# A minibinder against a RelE/ParE family toxin

The surface this binder covers runs from one face of a helix, across the adjoining loop, to a patch of strands and the turn between them. It mixes hydrophobic side chains, charged groups and exposed backbone, and belongs to a bacterial RelE/ParE family toxin from a type II toxin-antitoxin system.

Target sequence: MAHRLAPEAEADLHDIWYYVAQESGSIEIADRLIDLITARFLLLTRHQYIGRRRDEDLRPGLRSFAVGEYLIIYRVEAEDVLILHVVRGTRDIQALLGS

Starting binder, 94 residues: ALRAFLALGERFEGATPEEARRRSDVLEVLLEQVKEEFARGELPEISEEAVENIAQATRLLKKVFNNPDASEQARRDATELIVEAVRKVEAKLQ

Predicted complex (target, then binder):
């Protein structure tokens, strides 16, 4: 029961941090947001199926979990949680997943 | 129904497990009313993301507090999630 962070999700977190630090002018605000999001990864390891199913509008097996304006896109693999992306909730997630 | 949902959600801190279980049932009813009002366009002040935040928190509350074997950590997770979700919605209404 653990989580793993895909390289794309790591990049998403760095992009979010940078954007928020610039927009707020505050490293502390950006850090607190990343801390909140990553704390929710732990919550997901304890409650793996609580996220909304996205089988029909995204990909089979994907789930989403909201943290403020952001969505954690993840899947449950062999009792682990694989974090695939973290995106603003208004984005076209299908375009992000691309292929 | 949104005001009632928000007010009840705030009261999960310090609730006994039985109070939380009963409140989670009421919260679920209020959530369905909020979803209906939102779908009709009657709640322009909140976003689809806000509705999803409170919906997922309500799902966890129901799951946890209807399971008599739920751990103390699971109960804390559920309580913290609903309180945070409610406070974020309240902050955006300001």

Every structure here is modelled, and every verdict on binding is a prediction from those models, not a measurement.

The binder meets the toxin with its third and fourth helices. Helix 3 lies along the target's Ile50, Phe65, Ala66 and Gly68, while helix 4 faces the target's Leu36, Arg40, Leu43, Arg46 and His47. Each candidate is built from the incumbent, the best design so far, and ranked against it. All swaps are in the binder.

## Around the target's His47

The first candidate has threonine in place of Leu60, on helix 3. The predicted verdict is a badly impaired binder. Leucine rests against the target's His47 and Ile50; with threonine, the model finds no reliable placement. A shorter, β-branched side chain may both cover less surface and suit the helix poorly.

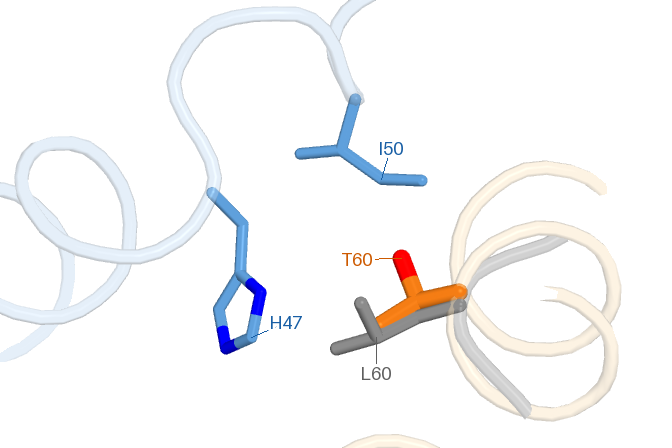
Threonine (orange) in place of Leu60 (gray), laid onto the earlier pose, with the target's His47 and Ile50 in blue. Each close-up shows one of several predicted models, with close polar atoms joined by dashes; the discussion ignores those that don't recur across predictions.

With glutamate in place of Asp77, on helix 4, the target is expected to be bound far worse than by the incumbent. Aspartate sits against the target's Leu43, forms a salt bridge with Arg46 and hydrogen-bonds to His47. Glutamate keeps the charge yet gives no trustworthy complex, which suggests that the carboxylate's reach matters.

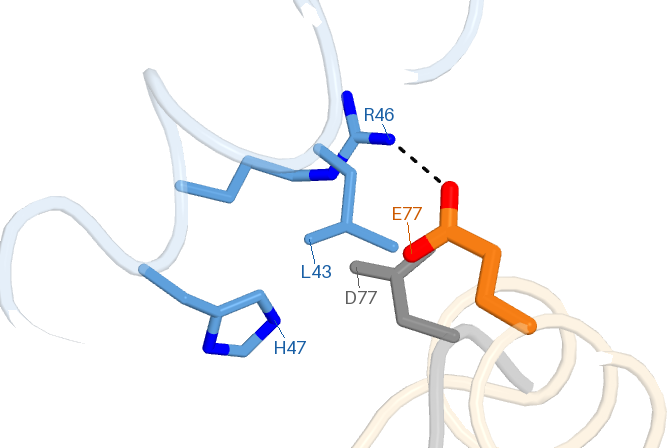
Glutamate in place of Asp77, beside the target's Leu43, Arg46 and His47.

Predicted binding with leucine in place of Gln56 and phenylalanine in place of Asp77 worsens sharply. Gln56, on helix 3, lies on the target's Phe65 and hydrogen-bonds to the backbone of Ala66. Neither new side chain can make the old polar bonds, but the docking is uncertain and the blame cannot be divided.

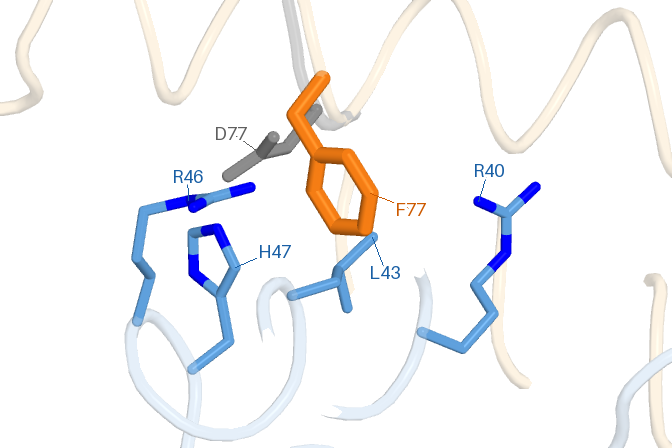
Phenylalanine in place of Asp77, laid onto the earlier pose, with the target's Arg40, Leu43, Arg46 and His47.

As for serine in place of Ala74, on helix 4, this candidate is predicted to bind more tightly and becomes the incumbent. Both residues only graze the target's His47. Serine adds a hydroxyl, but the contacts do not explain the gain.

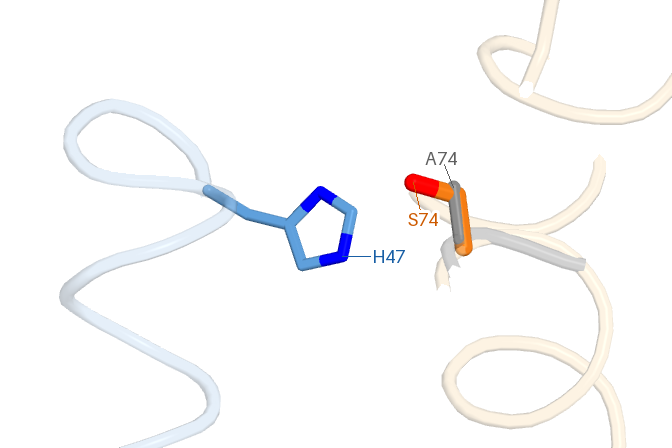
Serine in place of Ala74, near the target's His47.

Next comes glycine in place of Leu60, and the computed verdict is a much poorer binder. Nothing remains of the side chain that met the target's His47 and Ile50, and no dependable pose emerges. Glycine's flexibility may also loosen helix 3.

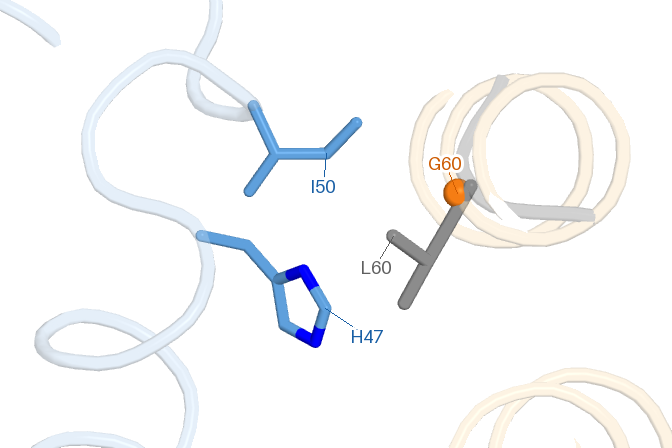
Glycine in place of Leu60, laid onto the earlier pose, with the target's His47 and Ile50.

## The target's strands and loops, and the binder's outer surface

With methionine in place of Glu49, on helix 3, the target is predicted to be bound better, and the swap is carried forward. In the incumbent, glutamate leans on the target's Glu69, acid against acid. Methionine keeps that contact and also reaches the target's Leu71 and Gly89. Broader packing and relief from like charges plausibly both help.

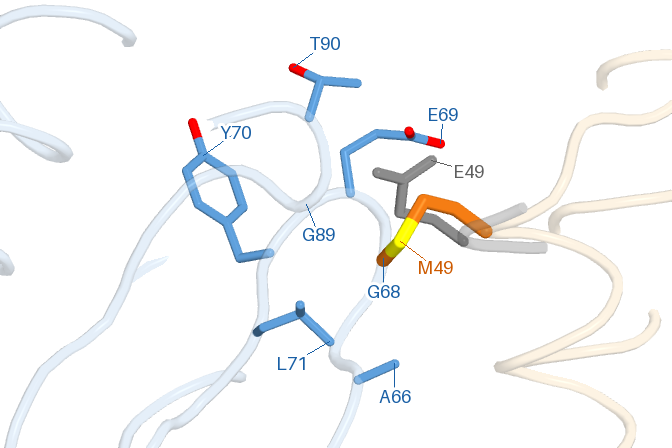
Methionine in place of Glu49, among target residues including Glu69, Leu71 and Gly89.

Modelled binding with asparagine in place of Gly14 and glutamate in place of the binder's Arg40 holds about level, so the incumbent stays. These positions, in a loop and on helix 2 respectively, make no lasting contact with the target before or after.

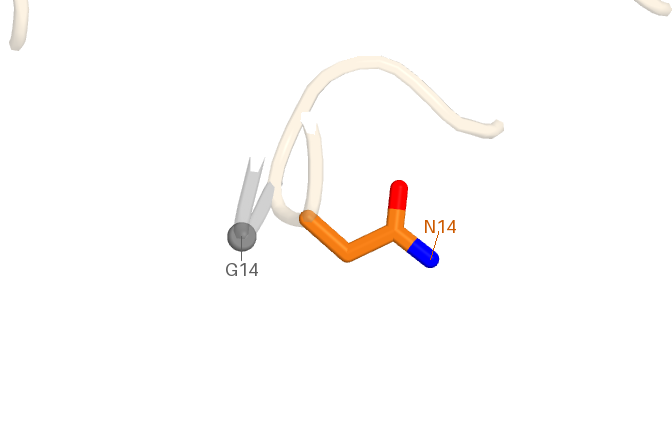
Asparagine in place of Gly14, with no target residue near enough to draw.

Turning to valine in place of Gln56, the prediction is far looser binding. Valine still meets the target's Phe65 and picks up Ile50, but loses both the packing and the backbone hydrogen bond at Ala66. Hydrophobic contact apparently cannot stand in for an amide that reaches the strand.

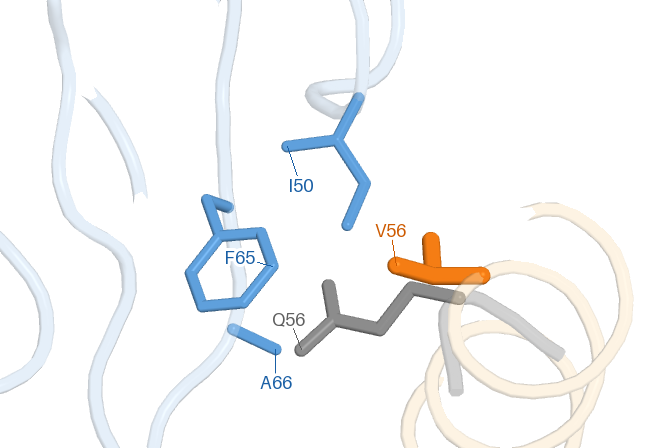
Valine in place of Gln56, with the target's Ile50, Phe65 and Ala66.

For glutamate in place of Arg59, on helix 3, the predicted verdict is an equivalent binder, and arginine stays. Arginine hydrogen-bonds to the backbone of the target's Ile50 but sits near the target's positive Arg52. Glutamate still touches Ile50 while shedding both the bond and the repulsion, which may roughly cancel.

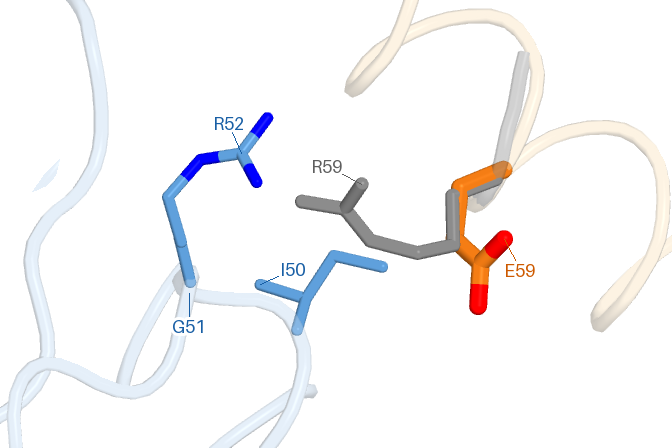
Glutamate in place of Arg59, beside the target's Ile50, Gly51 and Arg52.

With tyrosines in place of both Glu84 and Lys88, on helix 4, the target is expected to be bound better, making this the new incumbent. Glu84 only brushes the target's Leu36 and Arg40, whereas Tyr84 lies against Leu36 and Gly68 and hydrogen-bonds to the Gly68 backbone. Tyr88 keeps lysine's contact with the target's Gly68 and adds packing and a hydrogen bond at Glu69. Rings tipped with hydroxyls seem to suit this partly polar turn, though neither swap can take the credit alone.

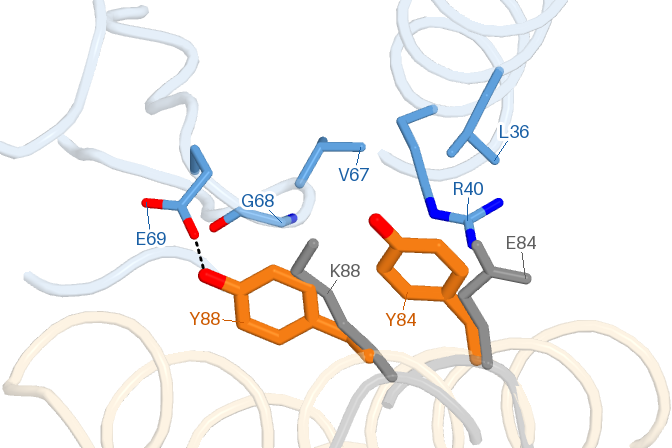
Tyrosines in place of Glu84 and Lys88, with the target's Leu36, Arg40, Val67, Gly68 and Glu69.

## The target's Ile50 loop and neighbouring helix

Predicted binding with alanine in place of Leu60 holds, and leucine stays. Alanine keeps the target's Ile50 but loses His47; meanwhile the binder's Leu81 gains the target's Leu43, and the binder's Arg59 comes near the target's like-charged Arg52. Alanine favors helices more than threonine or glycine does, which may explain the contrast, but this incumbent may also be more forgiving.

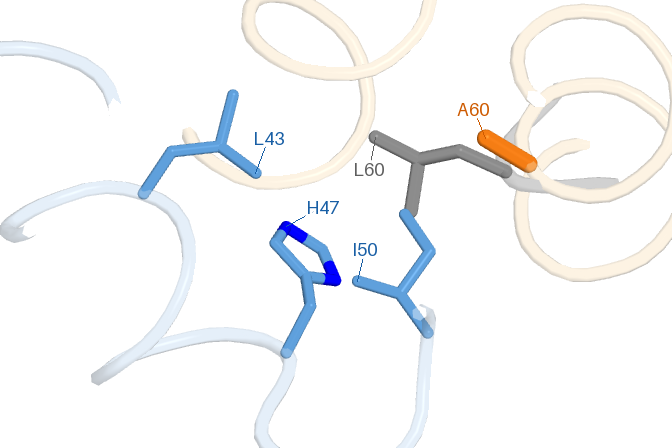
Alanine in place of Leu60, with the target's Leu43, His47 and Ile50.

As for glutamine in place of Leu60, it is predicted to bind much like the incumbent and is not kept. Also comfortable in a helix, glutamine rests on the target's Ile50 and hydrogen-bonds to His47. The binder's Leu81 again gains the target's Leu43, while its Arg59 loses the bond to the target's Ile50 backbone, perhaps an even trade.

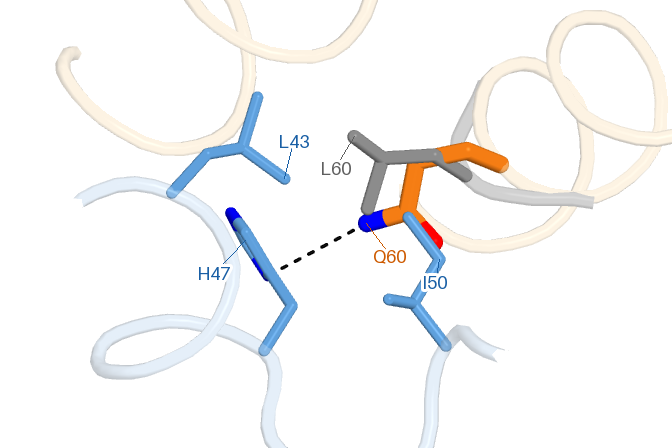
Glutamine in place of Leu60, with the target's Leu43, His47 and Ile50.

Methionine in place of Asp77 draws the computed verdict of an impaired binder. It lies against the target's Leu43 and Arg46 but forfeits the salt bridge and hydrogen bond. The binder's Lys63 and Ser74 now hydrogen-bond to the target's His47, and its Gln73 to the target's Arg46, apparently without making up the loss.

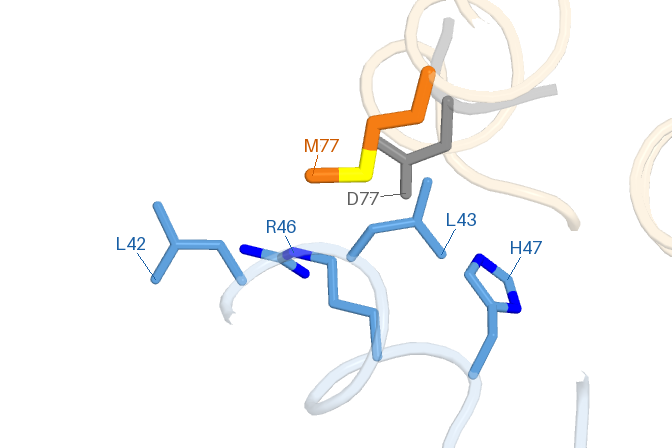
Methionine in place of Asp77, with the target's Leu42, Leu43, Arg46 and His47.

With alanine in place of Gln56 and valine in place of Asp77, the target is predicted to be bound far worse. Alanine retains only the target's Phe65, valine scarcely reaches Leu43, and the binder's Gln73 comes away from the target's Arg46. The likely cost is the polar bonding lost at both swapped positions.

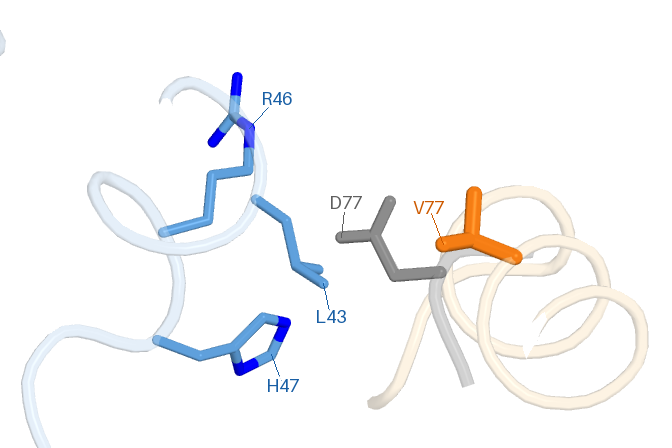
Valine in place of Asp77, with the target's Leu43, Arg46 and His47.

Modelled binding with threonine in place of Met49 and tryptophan in place of Asp77 falls steeply. No convincing complex results. Threonine may be too short for methionine's patch on the target's Glu69, Leu71 and Gly89, and tryptophan brings bulk without charge to the target's Arg46.

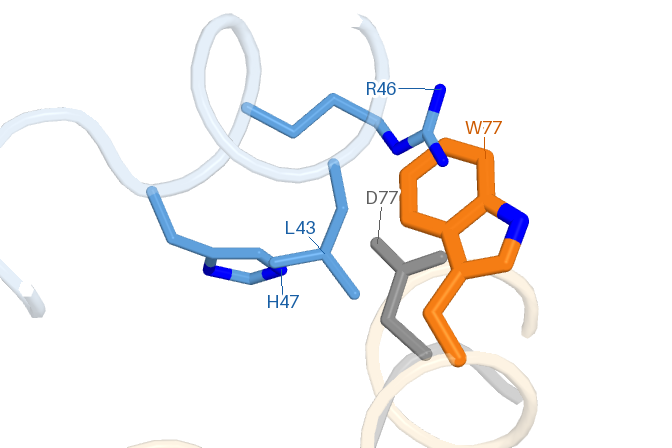
Tryptophan in place of Asp77, laid onto the earlier pose, with the target's Leu43, Arg46 and His47.

## From the target's Gly68 turn across to its helix

For leucines in place of both Asn53 and Asp77, the prediction is much looser binding. Asn53, on helix 3, hydrogen-bonds to the target's Gly68 backbone. Leucine side chains can replace neither that bond nor aspartate's, and the binder's position becomes uncertain. The separate cost of losing Asn53 is unknown.

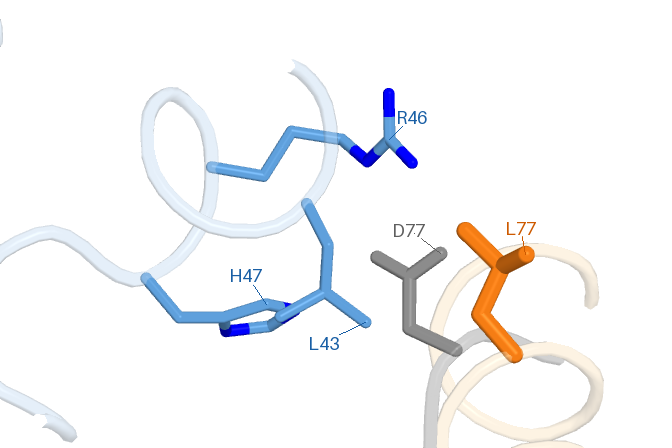
Leucine in place of Asp77, laid onto the earlier pose, with the target's Leu43, Arg46 and His47.

Isoleucine in place of Glu80 and valine in place of Leu81, on helix 4, give a binder predicted to be equivalent, so neither is kept. Glu80's salt bridge to the target's Arg40 goes, and valine only skims the target's Arg40, Leu43 and Phe65, where leucine pressed on Arg40 and Phe65. The binder's Tyr84 exchanges its bond to the target's Gly68 for contact with Val67, and the binder's Lys63 hydrogen-bonds to the target's His47, possibly offsetting the losses.

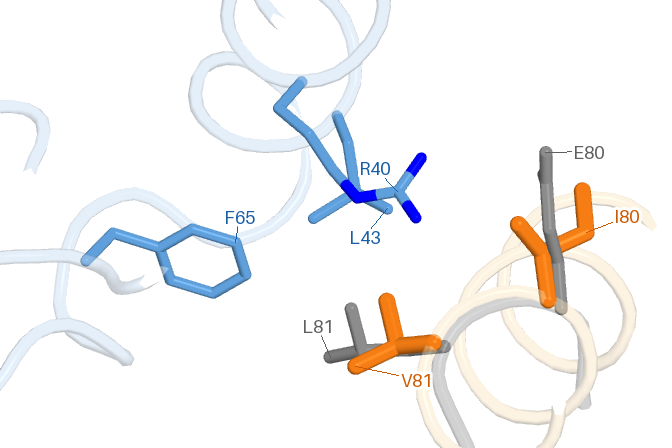
Isoleucine in place of Glu80 and valine in place of Leu81, with the target's Arg40, Leu43 and Phe65.

With tryptophan in place of Tyr88, the target is expected to be bound about as well as by the incumbent, which stays. Tryptophan covers the target's Gly68 and Glu69 without tyrosine's hydrogen bond to Glu69, so an aromatic ring may be enough here.

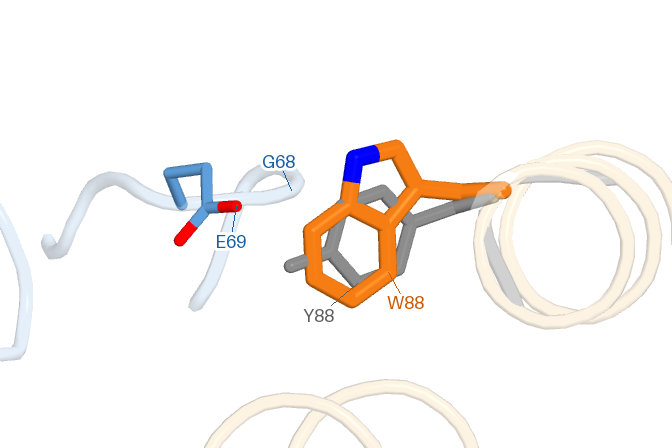
Tryptophan in place of Tyr88, with the target's Gly68 and Glu69.

Predicted binding with valine in place of Asn53 and histidine in place of Asp77 worsens greatly. The model cannot place this candidate securely. Valine's side chain cannot bond to the target's Gly68 backbone, and histidine offers no negative charge to the target's Arg46; either or both may be responsible.

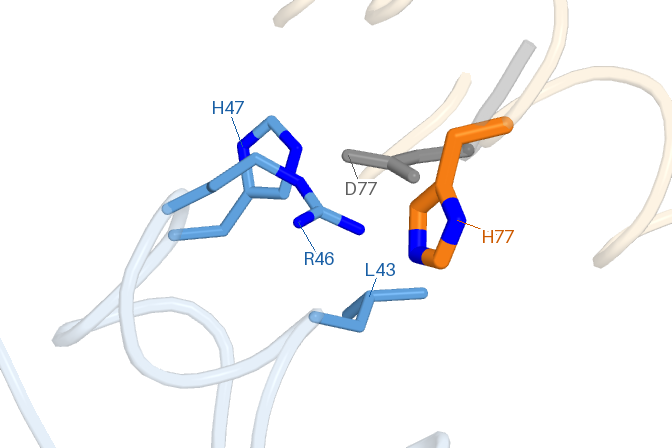
Histidine in place of Asp77, laid onto the earlier pose, with the target's Leu43, Arg46 and His47.

## The interface as a whole

The best design of the series carries Met49, Ser74, Tyr84 and Tyr88. It is predicted to bind far better than the start, with a confidently modelled interface.

Final sequence: ALRAFLALGERFEGATPEEARRRSDVLEVLLEQVKEEFARGELPEISEMAVENIAQATRLLKKVFNNPDASEQSRRDATELIVYAVRYVEAKLQ

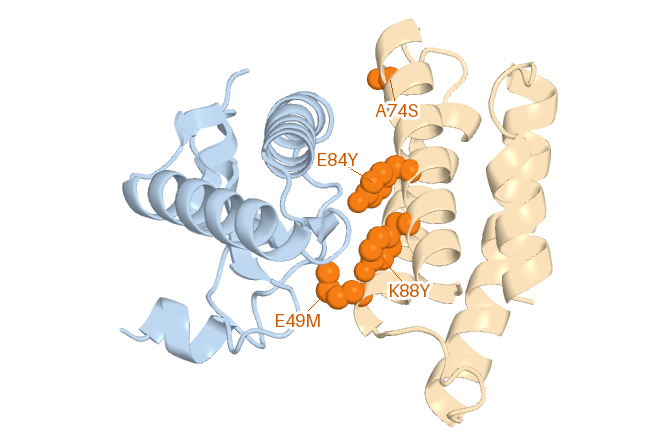
The whole final complex, with the target pale blue, the binder pale orange and side chains that differ from the start as orange spheres.

The predictions favor a binder anchored by precise polar contacts: the short acid Asp77 against the target's Arg46 and His47, and the long amide Gln56 reaching the target's Ala66 backbone. Every candidate that changes either fares worse, even with glutamate at 77. Keeping the binder's Asn53 is prudent, though it is never changed alone.

Around these anchors, the predictions favor a flexible hydrophobic residue at binder position 49, serine at 74 for reasons unclear, and tyrosines together at 84 and 88, with tryptophan acceptable at 88. Positions 59, 80 and 81 allow some latitude, and in the later background so does 60, where helix-friendly alanine and glutamine match leucine. They argue against glycine or threonine at 60 and, above all, against trading the polar bonds at 56 and 77 for hydrophobic contact.